Editing a minibinder against a probable molybdenum cofactor guanylyltransferase

The target is a probable molybdenum cofactor guanylyltransferase from Planctomycetota, possibly a single domain of it.

Target sequence: MIKLEQLAGVVLCGGKSRRMGKEKYRLVVLGETLLQRICRIVQPEVSRILIVAAVDQQIPQSESNIEVLRDEIRDAGPLAGIAQALTYLQTTEDAPAAAFVTSCDVPLLKPELIRLLRNQLTEEFDAVVVRDSNFAYPLCAIYRIAAAATAARLITSGQHRAAALSENLRTSWLPLDAIRTVDQNLDSLLNCNTPEDYEHVKQALL

The starting binder has 76 residues and three helices: GRRRRSRRDRRRRSEEAAESMLAYLEYLLKQAEKGKSESALKQAIDFAKKFVKRPNSEELKKAFKKFIKELEKALR

The predicted pose of the binder on its target:
Amino acid sequence: MIKLEQLAGVVLCGGKSRRMGKEKYRLVVLGETLLQRICRIVQPEVSRILIVAAVDQQIPQSESNIEVLRDEIRDAGPLAGIAQALTYLQTTEDAPAAAFVTSCDVPLLKPELIRLLRNQLTEEFDAVVVRDSNFAYPLCAIYRIAAAATAARLITSGQHRAAALSENLRTSWLPLDAIRTVDQNLDSLLNCNTPEDYEHVKQALL
Amino acid sequence: GRRRRSRRDRRRRSEEAAESMLAYLEYLLKQAEKGKSESALKQAIDFAKKFVKRPNSEELKKAFKKFIKELEKALR
Repeated sequence: MIKLEQLAGVVLCGGKSRRMGKEKYRLVVLGETLLQRICRIVQPEVSRILIVAAVDQQIPQSESNIEVLRDEIRDAGPLAGIAQALTYLQTTEDAPAAAFVTSCDVPLLKPELIRLLRNQLTEEFDAVVVRDSNFAYPLCAIYRIAAAATAARLITSGQHRAAALSENLRTSWLPLDAIRTVDQNLDSLLNCNTPEDYEHVKQALL
Repeated sequence: GRRRRSRRDRRRRSEEAAESMLAYLEYLLKQAEKGKSESALKQAIDFAKKFVKRPNSEELKKAFKKFIKELEKALR
């Protein structure tokens, strides 16, 4: 079982959203941006947070255990972001054993889901990834830091699909029914990508 | 119980990190060749220099130095 001090958080905030433009990470819900909210939810569940952002994104000054890693390759996609983050963390002093990977697009993320994923990562697995019957959620997952090599080789070979990472690891799949035990409405998987999504999130929080 | 890292475990993890870094540097070099991003090349060099603080095999050190030289050349 991975202990809290052995788990990092990776928040992928770079790249563009065509439906809301490049500023969705700055949308405000109940007095905080989506990015601020995600970090606040994740921070108690991990030992440090690594935000992966585009070079031109404005990221507010952060606490000492939150670090910003700039993605210098535009539109490289989430698999490249994961590879960059895991490789960076693997080279740090006292590297974590694993990282929880999420996006800034899920403002209703439940901390209990992070704990559920952590508890499911046993020694025979390289990752725990949420999946429905046909769809993996590679940005709702915990990956062991050693997965960095697989992610790097995949992007070097021309792969762009983030789900390919979990397909090339020893993955423990967490079905949606297991998620419902801590998140009955699957709020943690709700993307905030459109103005309609933003209004829904605001209503859910009132 | 507390788990204590052995010298053998630390060396293995250092070698794994080196191999991950070399694979990622190869990716950055390919992107630099396609798009000529000076900032991506500088980032790659900065990542590579952090690795020199870790124990490596001589083969890995040579590969790492070769990639740094190629990245610096691509800046020109």

The site comprises two helical stretches of the target, Ala80 to Thr91 and Ala146 to Thr156, and a strand and loop running from Leu69 to Ala76. The binder faces it with its first two helices. All structures and changes in binding described here are computed, and none is confirmed by measurement.

1. The first edits, Ala23Ile and Gly35Arg, lie in binder helix 1. Ala23 rests against target Ala152 and hydrogen-bonds through its backbone to Thr156; Gly35 has no steady contact. The variant's predicted affinity comes out far ahead of the starting design's. Ile23 reaches target Arg153 as well as Ala152, while Arg35 meets Ile73 and hydrogen-bonds to the Arg74 backbone. Both larger side chains plausibly cover more of the target, and both are kept.

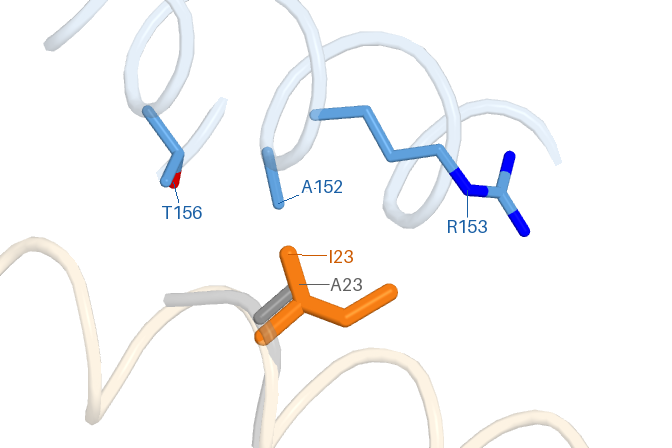
Ala23Ile beside target Ala152, Arg153 and Thr156, with the old side chain gray, the new one orange and target residues blue. Dashes in these pictures mark polar contacts in a single prediction; the text follows the consensus of the predictions, so the two can differ.

2. Glu16Met changes a helix 1 residue with no steady contact, and Ala40Val a helix 2 residue that only grazes target Glu72 and Ile73. Swap these in and the binder is predicted to end up stronger. Met16 lies against target Ala146, and Val40 settles on Glu72 and Ile73. Binder Glu19 gains a salt bridge to Arg153, although Arg35 loosens its hold. Added nonpolar contact probably helps, and both edits carry forward.

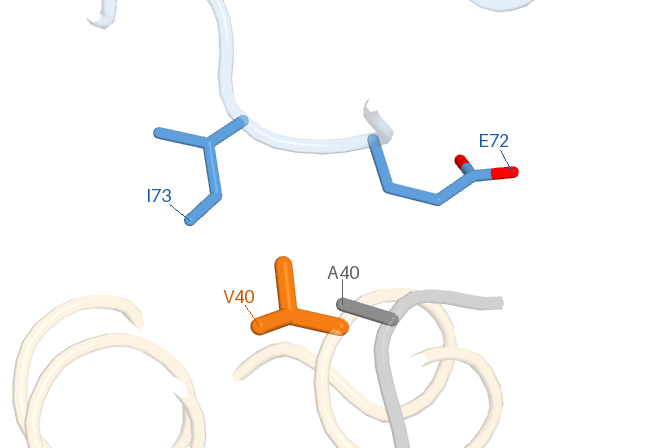
Ala40Val beside target Glu72 and Ile73.

3. Gly1Ser, Lys30Gln and Phe67Leu come together. Of the old residues, only Lys30 touches the target, at Thr156. Next to the best design so far, this variant is predicted to bind better. Gln30 merely brushes Thr156 and the other two positions remain out of contact, so the interface does not explain the gain. All three edits are kept.

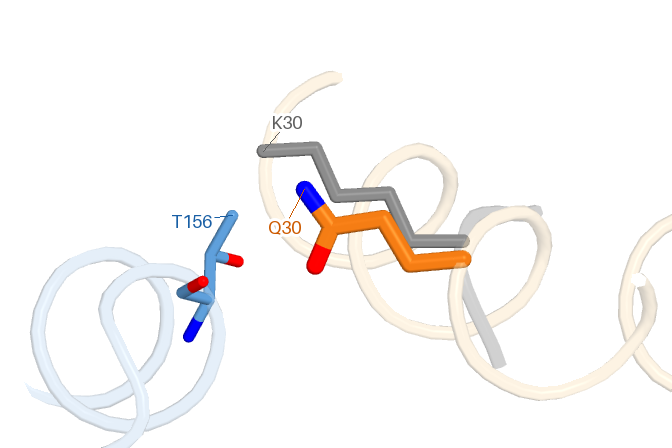
Lys30Gln beside target Thr156.

4. Ala32Gly and Lys34Ala trim two helix 1 residues that have no steady target contact. The computed affinity falls behind that of the best design so far. Neither new residue touches the target. Binder Arg35 regains its contacts, but Glu19 loses its salt bridge, and Glu26 and Ser39 lose packing. Glycine may loosen the helix, though its effect is not isolated. The edits are dropped.

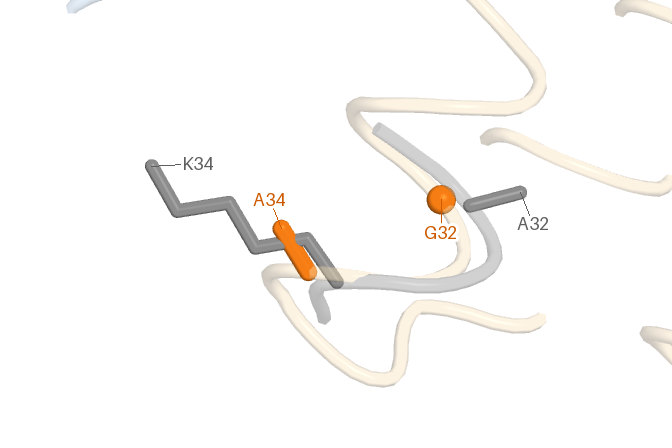
Ala32Gly and Lys34Ala, with no target residue close enough to be drawn.

5. Tyr27Thr and Phe47Leu replace two aromatic residues. Tyr27, in helix 1, spans target Ile73, Ile155 and Thr156; Phe47, in helix 2, lies against Leu69, Gln84 and Tyr88. With these edits the binder is expected to be far weaker. No reliable bound arrangement emerges, so new contacts cannot be read. Shrinking both side chains at once probably removes too much packing. Neither edit is kept.

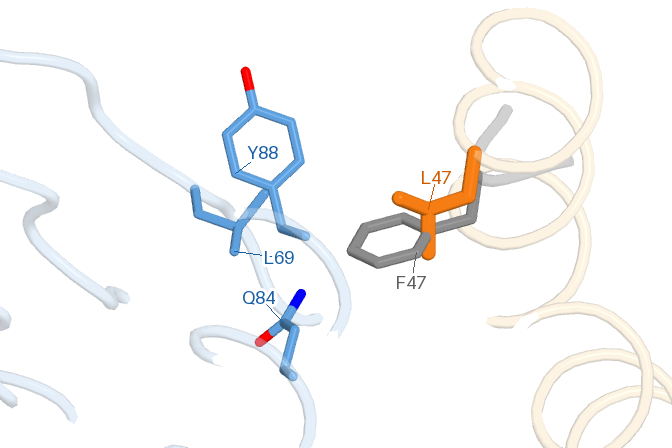
Phe47Leu, with the variant laid onto the earlier design's pose, beside target Leu69, Gln84 and Tyr88.

6. Leu28Ile and Gln31Val alter helix 1 at target Ile73, which Leu28 grazes and Gln31 rests against. Compared with the best design so far, the variant binds far worse in the prediction. Both new residues contact Ile73, yet the Glu19 salt bridge disappears, as does packing of binder Tyr24 on Thr87 and Glu26 on Thr156. These beta-branched side chains may fit the helix poorly or shift its seating. Both are discarded.

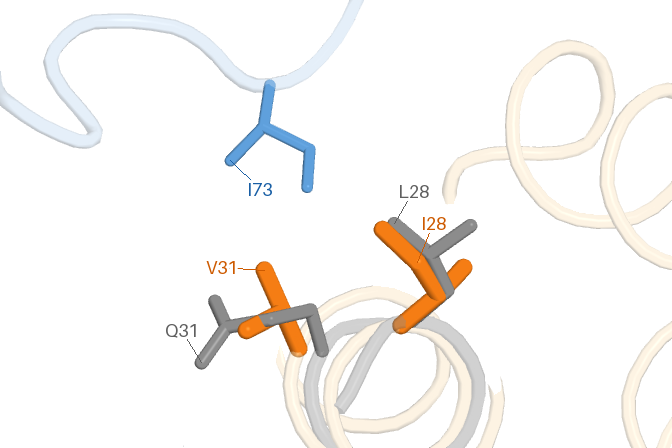
Gln31Val and Leu28Ile beside target Ile73.

7. This design combines Leu28Phe, Arg35Gln and Lys50Gln. Leu28 grazes target Ile73, Arg35 brushes Ile73 and Arg74, and Lys50, in helix 2, lies on Tyr88. The predicted affinity comes out far behind. Phe28 packs against Ile73 and Gln35 hydrogen-bonds to the Arg74 backbone, but Gln50 leaves Tyr88, and binder Phe47 loses Gln84. Gains at the target's loop apparently fail to offset losses along its helix. The edits are dropped.

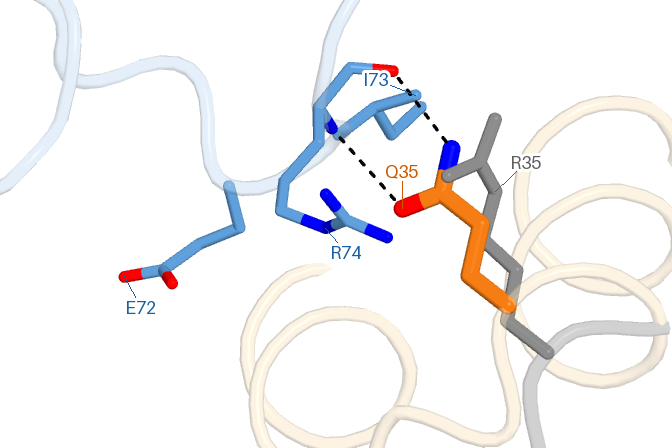
Arg35Gln beside target Glu72, Ile73 and Arg74.

8. Tyr24Ser replaces a ring that touches target Gln84, Thr87 and Ile155, while Val40Tyr enlarges the residue on Glu72 and Ile73. Swap in the pair and the modelled binder ends up much weaker. It docks differently, with Ser24 hydrogen-bonded to target Gln90 and Tyr40 just reaching Gln84. Losing a ring that bridges the two target helices, crowding the loop, or both could explain the shift. Neither edit stays.

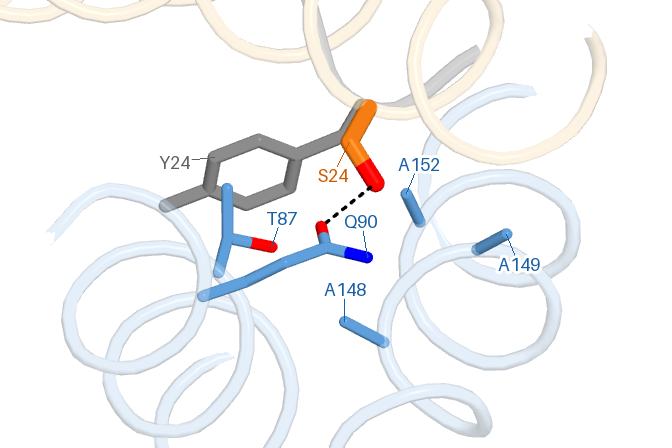
Tyr24Ser, with the old binder laid onto the new pose, among target Thr87, Gln90, Ala148, Ala149 and Ala152.

9. Ile45Leu and Phe47Arg both fall in helix 2. Ile45 has no steady contact, whereas Phe47 touches target Leu69, Gln84 and Tyr88. Next to the best design so far, the variant is predicted to bind about equally well. Leu45 stays out of contact. Arg47 forms a salt bridge with target Glu72, which also gains contacts from binder Tyr24 and Leu28. These new interactions seem to offset the lost aromatic packing. The edits are not adopted.

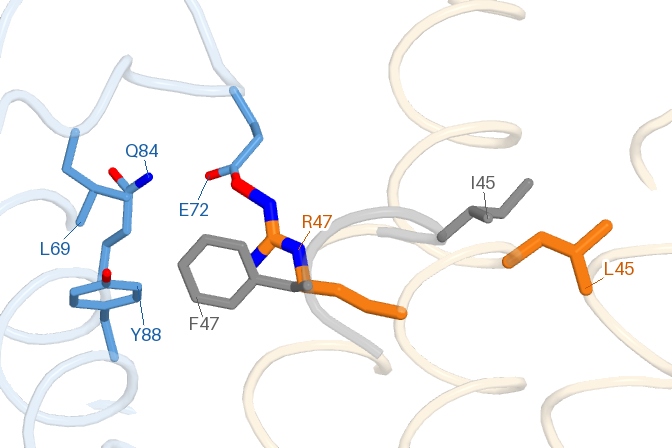
Phe47Arg and Ile45Leu, shown with target Leu69, Glu72, Gln84 and Tyr88.

10. Phe47Arg again removes the ring from target Leu69, Gln84 and Tyr88, now with Glu38Arg at a helix 2 position lacking steady contact. The computed affinity comes out about even. Arg38 finds no partner, and Arg47 again pairs with target Glu72, while binder Met16 loses Ala146. The same exchange of packing for charge pairing appears to operate, and the best design so far stands.

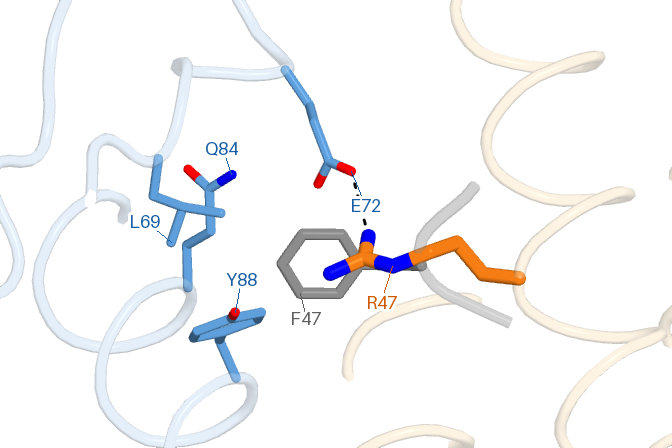
Phe47Arg beside target Leu69, Glu72, Gln84 and Tyr88.

11. Glu38Arg is paired with Glu58Pro in helix 3; neither glutamate steadily touches the target. With these edits the binder is expected to bind much like the best design so far. The new residues also make no contact, which probably explains why removing two negative charges matters little. Neither is retained.

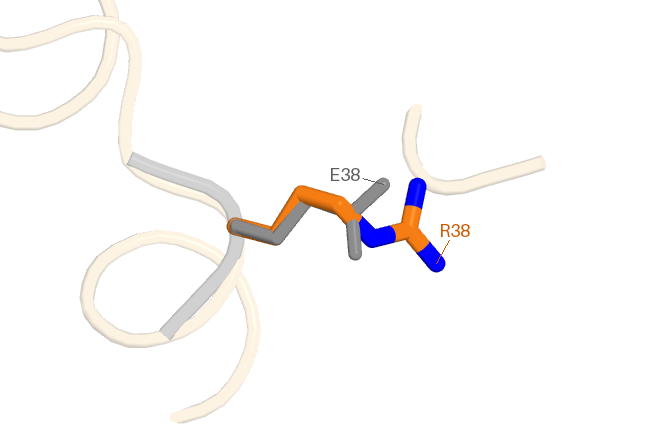
Glu38Arg, with no target residue near enough to be drawn.

12. Arg7Pro changes a noncontacting residue early in helix 1, and Phe47Arg once more replaces the ring on target Leu69, Gln84 and Tyr88. The variant is predicted to bind about as well as the best design so far. Pro7 touches nothing on the target. Arg47 bridges to Glu72, while binder Glu19 loses its bridge to Arg153. Neither edit is kept. The repeated tolerance of Arg47 points toward Tyr27Thr as the trouble in design 5, although leucine cannot form this salt bridge and may share the blame.

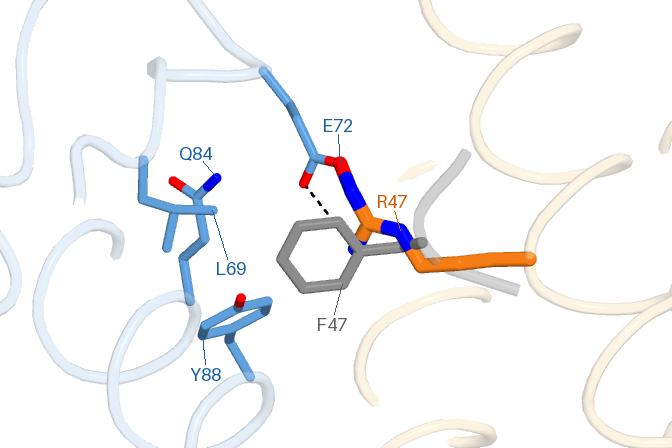
Phe47Arg with target Leu69, Glu72, Gln84 and Tyr88.

13. Lys49Gln, Pro55Thr and Glu72Lys alter the binder's helix 2, following loop and helix 3, respectively, all at positions without steady contact. The predicted affinity comes out level. Thr55 grazes target Thr91, and binder Arg54 gains contacts with Tyr88 and Thr92. These additions at the edge of the site seem to be worth little, and the edits are left out.

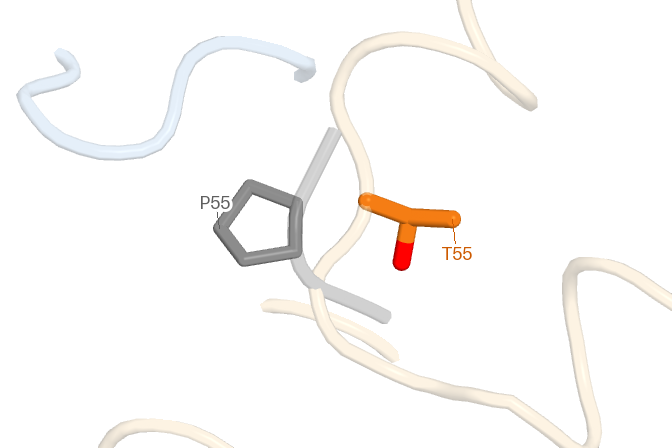
Pro55Thr, with no target residue close enough to be drawn.

14. Glu26Ile replaces a helix 1 residue resting on target Thr156, and Lys50Arg one resting on Tyr88. Swap these in and the modelled binding stays about the same. Ile26 only brushes Thr156, while Arg50 preserves the Tyr88 contact. Either long, positively charged side chain appears able to lie against that ring, a contact that glutamine loses in design 7. Neither edit is adopted.

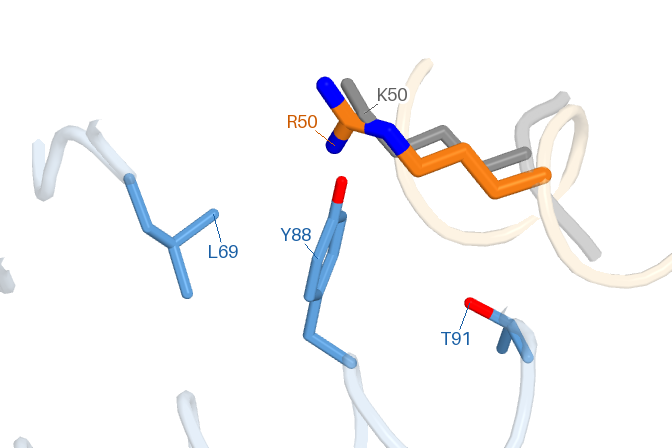
Lys50Arg beside target Leu69, Tyr88 and Thr91.

15. Met16Glu restores the starting residue where methionine touches target Ala146, and Phe51Leu shrinks a helix 2 residue lying on Thr91. Next to the best design so far, the variant is predicted to bind worse. Glu16 scarcely reaches Gln90 and Ala146, Leu51 has no steady contact, and binder Phe47 loses Leu69 and Gln84. Reduced nonpolar packing is the likely cause, consistent with design 2, though neither edit is isolated. Both are dropped.

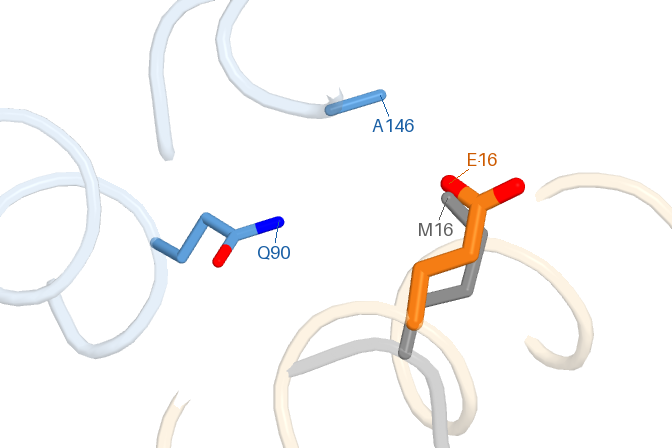
Met16Glu beside target Gln90 and Ala146.

The overall best is design 3, which is predicted to bind far better than the start. It carries Gly1Ser, Glu16Met, Ala23Ile, Lys30Gln, Gly35Arg, Ala40Val and Phe67Leu.

Final sequence: SRRRRSRRDRRRRSEMAAESMLIYLEYLLQQAEKRKSESVLKQAIDFAKKFVKRPNSEELKKAFKKLIKELEKALR

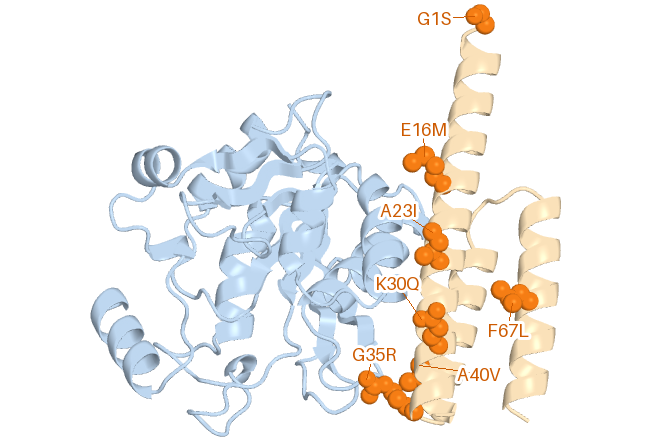
The whole final complex, with the target pale blue, the binder pale orange and side chains that differ from the start as orange spheres.

For this target, the predictions favor broad nonpolar coverage from binder helix 1: methionine at 16 on target Ala146, isoleucine at 23 on Ala152 and Arg153, and tyrosines at 24 and 27 reaching Gln84, Thr87, Ile73, Ile155 and Thr156. Polar contacts accompany this packing, notably binder Glu19 with Arg153 and Ser20 with Gln90.

In binder helix 2, they favor a compact valine at 40 against target Glu72 and Ile73, lysine or arginine at 50 on Tyr88, and phenylalanine at 51 on Thr91. Position 47 accepts either phenylalanine for packing or arginine for a salt bridge to Glu72.

The predictions argue against shrinking the binder's two interface tyrosines, placing a bulky ring at 40, introducing glycine at 32, or replacing Leu28 and Gln31 merely to add contact with target Ile73. Because every edit comes with others, these preferences are inferred from combinations and remain uncertain for any single residue.